The starting design is a 63-residue minibinder with two helices, set against a mostly helical site on a DUF7674 domain-containing protein from Nocardioides.

Target sequence: MSDEYQAFIDAVLEAAPEVGDALRAQGEDTAPDLEIPVLWLGLVGRAVATCLPRMSPDVASRVFGTVEHHLAHGSESMSTAVATGFLESVAGAVSADRLAPDLLAGVLGPESRAYIDAWDQFTLGRSSLEGS

Starting design: MSRKERLRKLQKKAKALAKALTSAMFYKDFKSGELTPEKIREYAEAMRESAEEIDRVFDELIR

Structure prediction before any mutation:
């Protein structure tokens, strides 16, 4: 269980070291919070959303491919933390006009997109990515 | 960090935790195909109510 969270962040930081810089610039630790992993993954999602406009397509693909993998194939606890922590956080960045909808829509895997659409329907009554 | 700043940081964390609890149940129903209009309404109410109560408590503490 704890190894999954560490593997996730290791893969993200390997693909996009700037995410680690963004976490530290926000006053956050790059070590997983194994007591409250959903909160920590939310912080990672915020950092990724901050970096995404300047990520190369290859880097963004690797980061969001890692997200999709753990969402689709992780344990119940891992997939829940990715969905409710990471994905809700990046969806929030779009809703708050901090991230362009077409940038996020262009990098999401199918399971990630399906969850964000359901979450947005629940929170906004519409998809934040609709028309992207 | 001032007492006010510490309490506002804790307020944010409390709201994030409350949201995460409701979200976990939402996600479970989403995965199982069991999101009904009634459950969606109940989740929306739970999120709004918990966020409002947390804000009320912290506004009193900080005032």
């Amino acid at each position: 269980m704890s190894d999954e969270y560490q593997a996730f962040i290791d893969a993200v930081l390997e693909a996009a070291p700037e995410v680690g810089d963004a976490l530290r610039a926000q006053g956050e630790d790059t070590a997983p919070d194994l007591e409250i992993p959903v909160l920590w993954l939310g912080l990672v999602g915020r950092a990724v959303a901050t970096c995404l406009p300047r990520m190369s397509p290859d880097v963004a693909s690797r980061v969001f491919g890692t997200v999709e993998h753990h969402l689709a194939h992780g344990s119940e606890s891992m997939s829940t933390a990715v969905a409710t922590g990471f994905l809700e956080s990046v969806a929030g960045a779009v809703s708050a006009d901090r991230l362009a909808p077409d940038l996020l829509a262009g990098v999401l895997g199918p399971e990630s997109r399906a969850y964000i659409d359901a979450w947005d329907q629940f929170t906004l009554g519409r998809s934040s990515l609709e028309g992207s | 960090m001032s007492r006010k700043e510490r309490l506002r940081k804790l307020q944010k964390k409390a709201k994030a935790l409350a949201k995460a609890l409701t979200s976990a149940m939402f996600y479970k129903d989403f995965k199982s195909g069991e999101l009904t209009p009634e459950k969606i309404r109940e989740y929306a109410e739970a999120m709004r109510e918990s966020a409002e109560e947390i804000d009320r408590v912290f506004d009193e503490l900080i005032r």

The binder's first helix makes most of the contacts. Its Y27 lies among target L71, S79, T80, A83, T84 and Y115, while F26 and F30 cover the target helix running from A114 to F122. Binder K19 and S23 reach target E88, and K13, L17 and A20 rest against target V38 or L39. From the second helix, I40, Y43 and M47 gather around target F122.

All structures and effects on binding here are computed, not measured. Each candidate makes replacements in the binder and is compared with the parent, the best design so far.

## Candidate 1

Binder K19 forms a salt bridge with target E88 and touches W119, while F26 lies against target Y115, A118, W119 and F122. What does K19H + F26Y do?

Prediction: The pair is expected to reduce affinity and is dropped. H19 stays beside W119 and hydrogen-bonds to E88. Y26 keeps its neighbours and adds a hydrogen bond to the A118 backbone. That bond may not repay the cost of burying a hydroxyl, though the lost salt bridge could also matter.

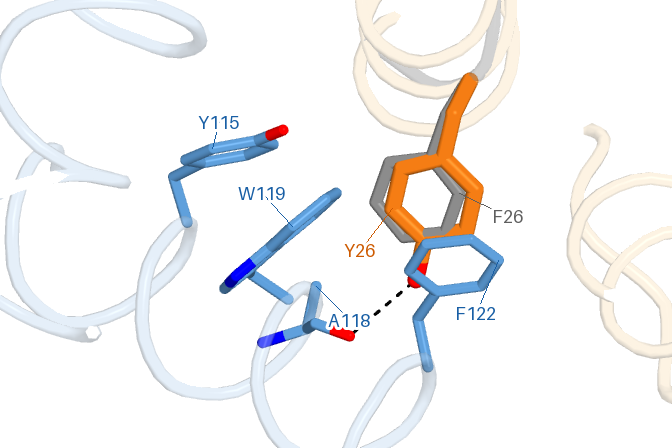
F26Y beside target Y115, A118, W119 and F122, with the old side chain gray, the new one orange and target residues blue. In every panel, a dashed line is a polar contact in that particular model; a bond that most other predictions lack is treated as absent in the text.

## Candidate 2

Binder A20 touches target V38, and F26 sits in its largely aromatic patch. How does A20S + F26M fare?

Prediction: Binding is predicted to be impaired, so the parent stays. S20 still meets V38, but M26 loses A118, and binder Y27 loses target T84. A flexible chain probably fills the patch less well than a ring, and serine is a polar partner for valine.

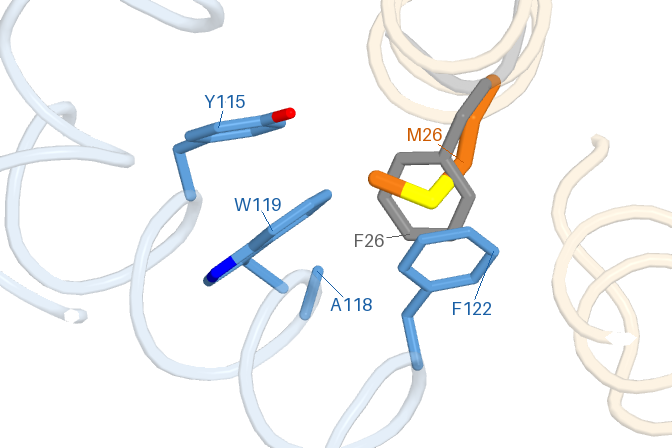
F26M with target Y115, A118, W119 and F122.

## Candidate 3

Neither S32 nor V57 of the binder has a steady target contact. Does S32K + V57I matter?

Prediction: Expected affinity is essentially unchanged, and the pair is not kept. Both new side chains also stay clear of the target.

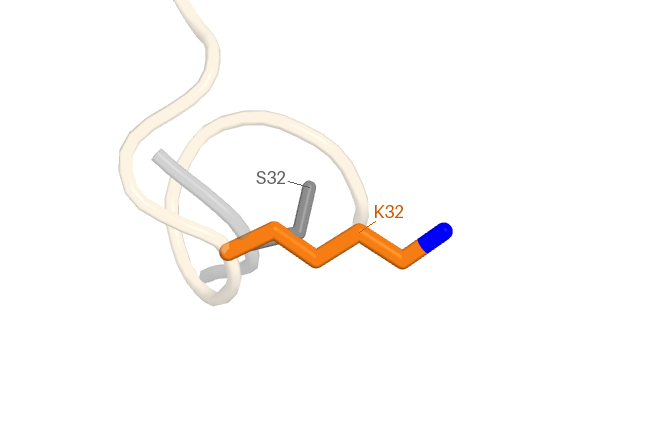
S32K, with no target residue near enough to draw.

## Candidate 4

In the binder's second helix, A44 only grazes target F122, and A46 has no lasting contact. What follows from A44E + A46L?

Prediction: These replacements are expected to enhance affinity, and the candidate becomes the parent. E44 now rests against F122, perhaps using the nonpolar stem of its side chain to cover the ring. L46 remains off the target, so any contribution from it would be indirect.

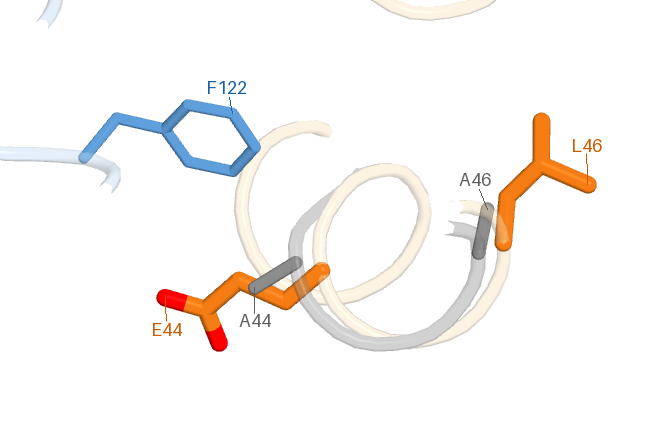
A44E + A46L near target F122.

## Candidate 5

Binder K19 still pairs with target E88 and touches W119, and M47 contacts target W119 and F122. What is the effect of K19H + M47F?

Prediction: The pair is predicted to improve binding and is carried forward. H19 hydrogen-bonds to E88 and touches W119, and F47 meets both target rings, although binder S23 loses W119 and F26 loses A118. Aromatic packing by F47 is a plausible source of the gain. K19H has now appeared in both a loss and a gain, leaving its own effect unresolved.

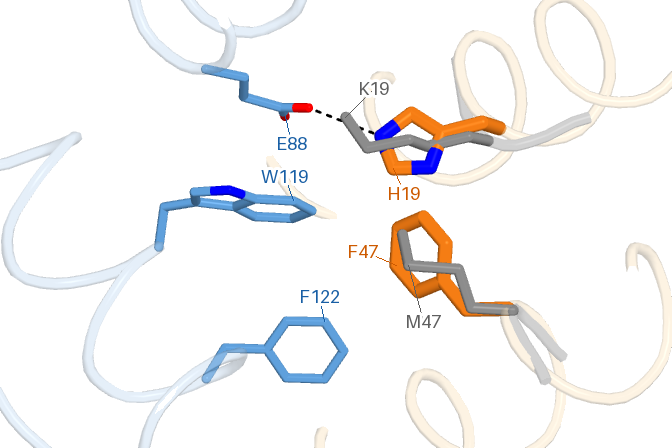
K19H + M47F with target E88, W119 and F122.

## Candidate 6

Binder F26 now contacts target Y115, W119 and F122, and Y43 leans on F122. How does F26H + Y43I compare?

Prediction: A large reduction in affinity is expected, and the parent stands. H26 keeps those neighbours and hydrogen-bonds to Y115, while I43 still reaches F122. The contacts alone do not explain the drop. A polar ring at 26 and a branched aliphatic chain at 43 may both match this aromatic surface poorly.

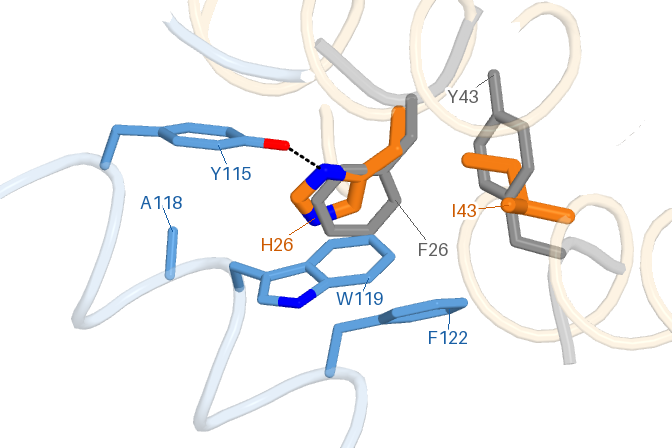
F26H + Y43I among target Y115, A118, W119 and F122.

## Candidate 7

Binder L10 makes no steady target contact, whereas I40 touches target F122. What does L10E + I40L bring?

Prediction: Improved binding is predicted, making this the new parent. E10 stays off the target and L40 retains F122, so the contacts offer no clear cause. Leucine may fit the ring better, and it generally favors helices more than isoleucine does.

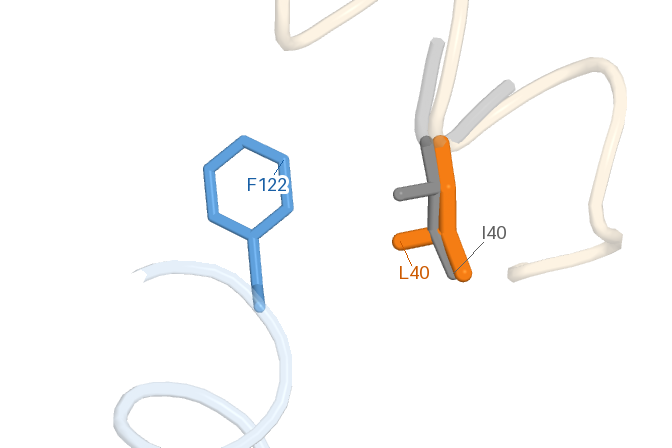
I40L next to target F122.

## Candidate 8

Binder M25, in the first helix, and R63, at the chain's end, both lack steady target contacts. Does M25L + R63A shift binding?

Prediction: Little or no change in affinity is expected, and the parent is retained. Neither L25 nor A63 engages the target, which probably explains the indifference.

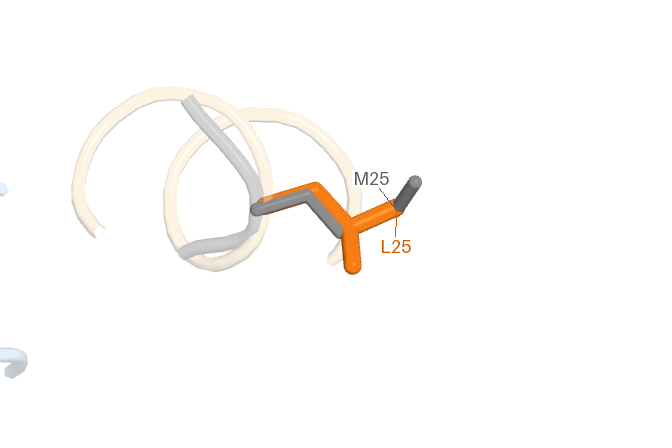
M25L, with no target residue within drawing range.

## Candidate 9

Binder F30 covers target A114, Y115 and A118, and Y43 adjoins target F122. What happens with F30L + Y43G?

Prediction: The pair is predicted to impair binding severely and is discarded. The binder can no longer be placed with confidence, so no new contacts can be described. Two rings disappear at once, and glycine may also loosen the second helix.

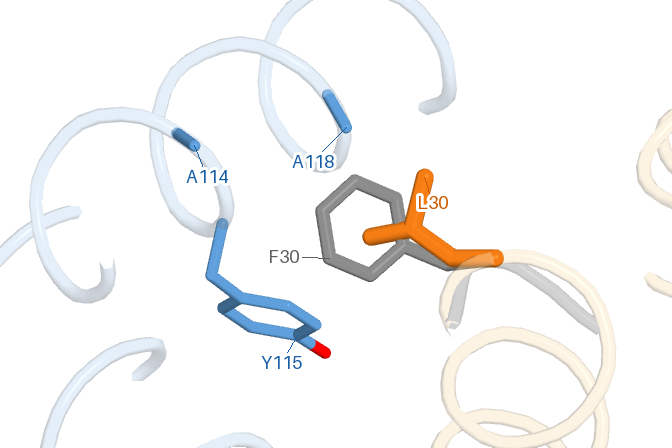
F30L with target A114, Y115 and A118.

## Candidate 10

Binder A24 brushes target T80 and T84, while E44 rests against target F122. How does A24Q + E44W turn out?

Prediction: Affinity is expected to fall, so neither replacement is kept. Q24 settles against T80 and W44 contacts F122. Both still meet the target, leaving the cause unclear, though the larger side chains may crowd the interface.

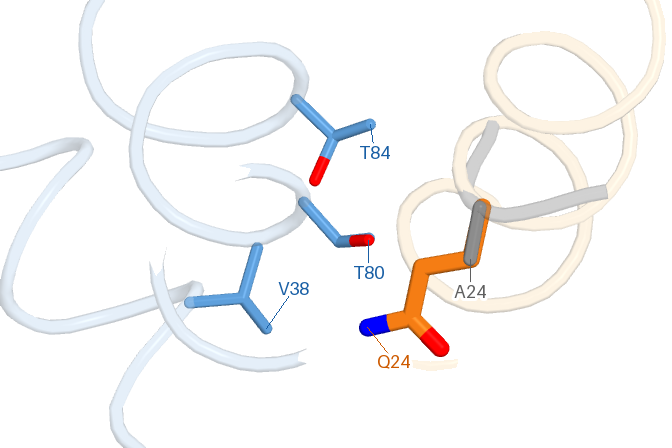
A24Q near target V38, T80 and T84.

## Candidate 11

Binder L17 touches target I36 and L39, and Y27 nestles among target L71, S79, T80, A83, T84 and Y115. What comes of L17A + Y27L?

Prediction: This candidate is expected to reduce affinity sharply and is set aside. No reliable bound arrangement emerges. Shrinking both side chains probably weakens two separate anchors, and their shares cannot be separated.

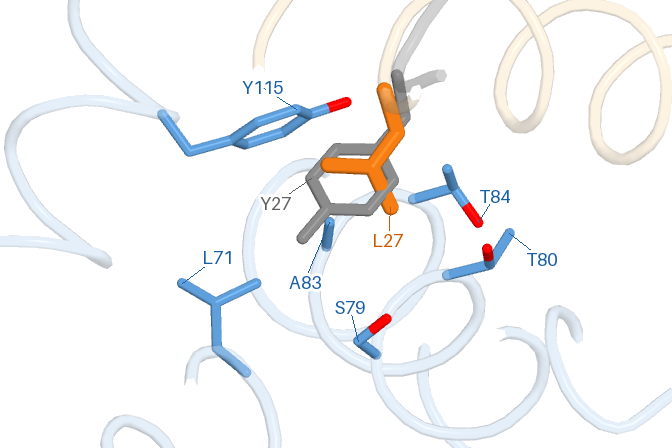
L17A's companion replacement, Y27L, among target L71, S79, T80, A83, T84 and Y115.

## Candidate 12

Binder Y27 spans the pocket from target L71 to Y115, and L40 touches target F122. What does Y27H + L40F do?

Prediction: Weaker binding is predicted, and the parent remains. H27 gains a hydrogen bond to T80 but no longer reaches L71. F40 contacts target Q121 as well as F122, and binder A16 picks up target L39. These additions may not offset a less completely filled pocket at 27.

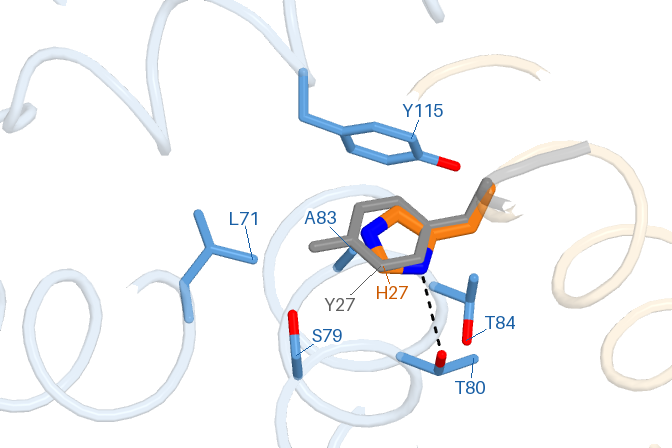
Y27H with target L71, S79, T80, A83, T84 and Y115.

## Candidate 13

Binder L40 and F47 both contact target F122, and F47 also meets W119. How does L40F + F47V fare?

Prediction: The pair is predicted to impair binding greatly and is not adopted. F40 keeps F122, but V47 has no steady target contact. Binder H19 loses target E88 and W119, and L17 loses I36, while A16 gains L39. Valine seems too short to reach the target rings, and the distant changes suggest that the binder shifts.

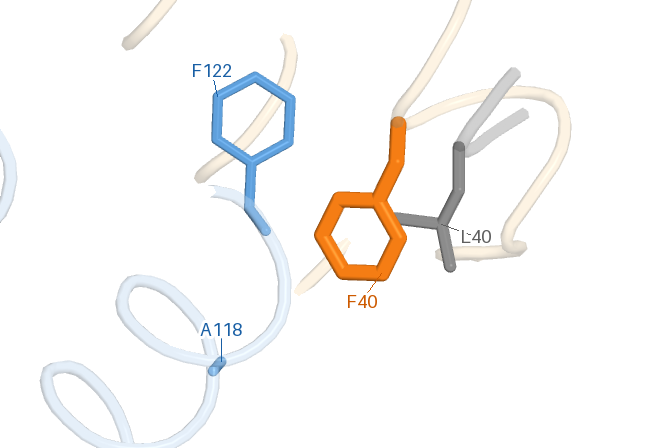
L40F beside target A118 and F122.

## Candidate 14

In the parent, binder K9 forms a salt bridge with target D29, and Y43 lies against target F122. What follows from K9R + Y43F?

Prediction: Binding is expected to stay about level, so the parent carries on. R9 only skims target E28 and D29, and F43 keeps F122. The salt bridge and the tyrosine hydroxyl both appear dispensable, unless their effects cancel.

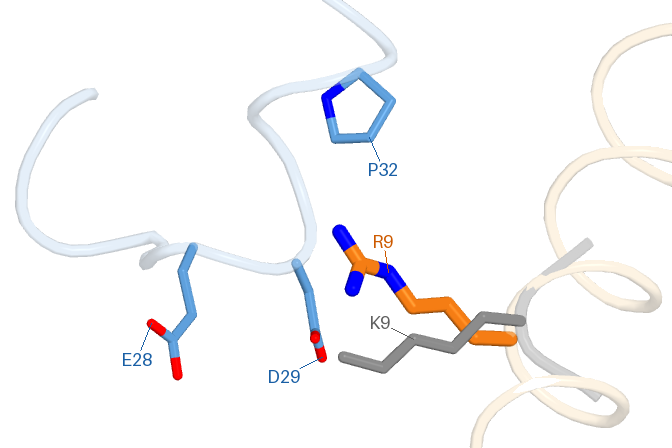
K9R near target E28, D29 and P32.

## Candidate 15

Binder Y43 and E44 both border target F122. What is the effect of Y43R + E44A?

Prediction: A steep loss of affinity is expected, and the pair is dropped. R43 and A44 still touch F122, but binder F47 loses both W119 and F122. Binder S23 regains target W119 and F26 regains A118. Exchanging a ring for a charged chain while trimming its neighbour may unsettle the second helix's fit.

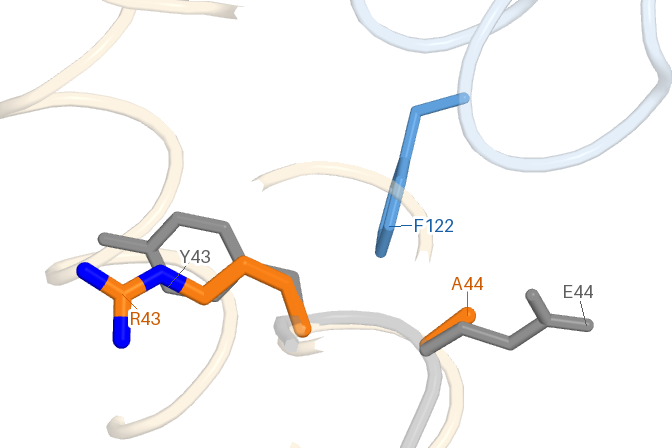
Y43R + E44A with target F122.

## Candidate 16

Binder H19 hydrogen-bonds to target E88 and touches W119, while Y27 occupies the pocket by target T80 and Y115. How does H19Y + Y27W compare?

Prediction: These replacements are predicted to impair binding, leaving the parent in place. Y19 keeps W119 but loses the bond to E88. W27 retains all of tyrosine's neighbours and hydrogen-bonds to T80. The missing E88 bond, an oversized ring at 27, or both could be responsible.

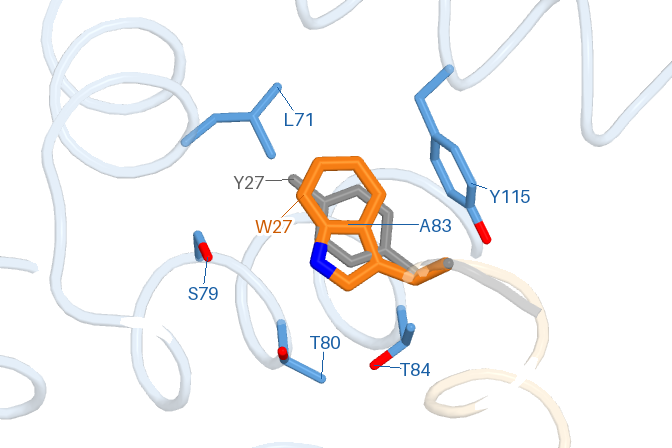
Y27W among target L71, S79, T80, A83, T84 and Y115.

## Candidate 17

Binder F30 lies over target A114, Y115 and A118, and Y43 contacts target F122. What does F30L + Y43M do?

Prediction: The pair is expected to reduce affinity and is not kept. L30 loses A114, and M43 makes only glancing contact with F122. Candidate 9 differs only in having glycine at 43 and fares worse, so methionine probably preserves some packing or helix stability that glycine cannot.

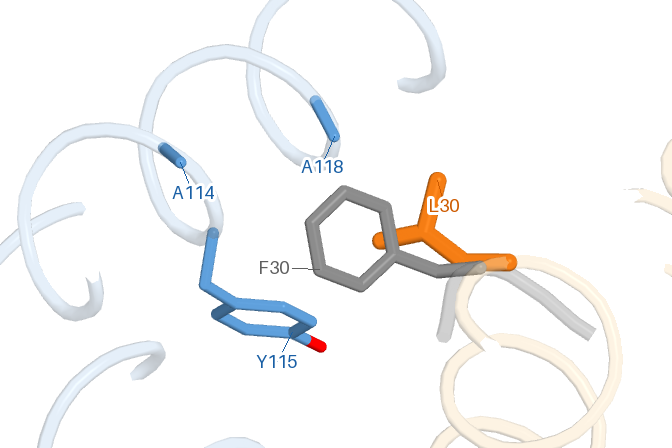
F30L against target A114, Y115 and A118.

## The resulting design

The best design overall is candidate 7, which carries L10E + K19H + I40L + A44E + A46L + M47F. It is predicted to bind far better than the starting design, and its interface is modelled with confidence.

Final design: MSRKERLRKEQKKAKALAHALTSAMFYKDFKSGELTPEKLREYEELFRESAEEIDRVFDELIR

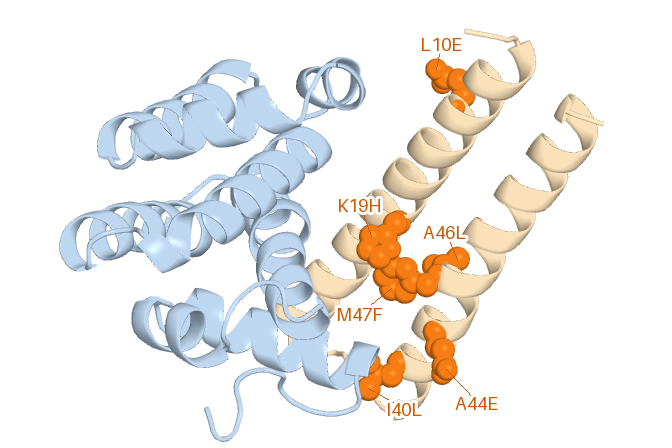
The whole final complex, with the target pale blue, the binder pale orange and side chains that differ from the start as orange spheres.

## What this target wants

The predictions favor aromatic side chains against target Y115, W119 and F122: phenylalanine at binder positions 26, 30 and 47, and tyrosine or phenylalanine at 43. They favor tyrosine at 27, in the pocket reaching target L71, and leucine at 40 and glutamate at 44 beside F122. The best design also keeps binder L17 and A20 on the target's I36, V38 and L39 patch, with H19 and S23 hydrogen-bonding to target E88. Because replacements come in pairs, these individual preferences are inferences.

The predictions disfavor shrinking the aromatic anchors, removing the ring at 43, or adding bulk at 24, 40 and 44. New hydrogen bonds at 26 or 27 appear only in candidates with weaker predicted binding, so a good nonpolar fit seems to matter more there. The replacements tried at 25, 32, 57 and 63, away from the target, make little predicted difference.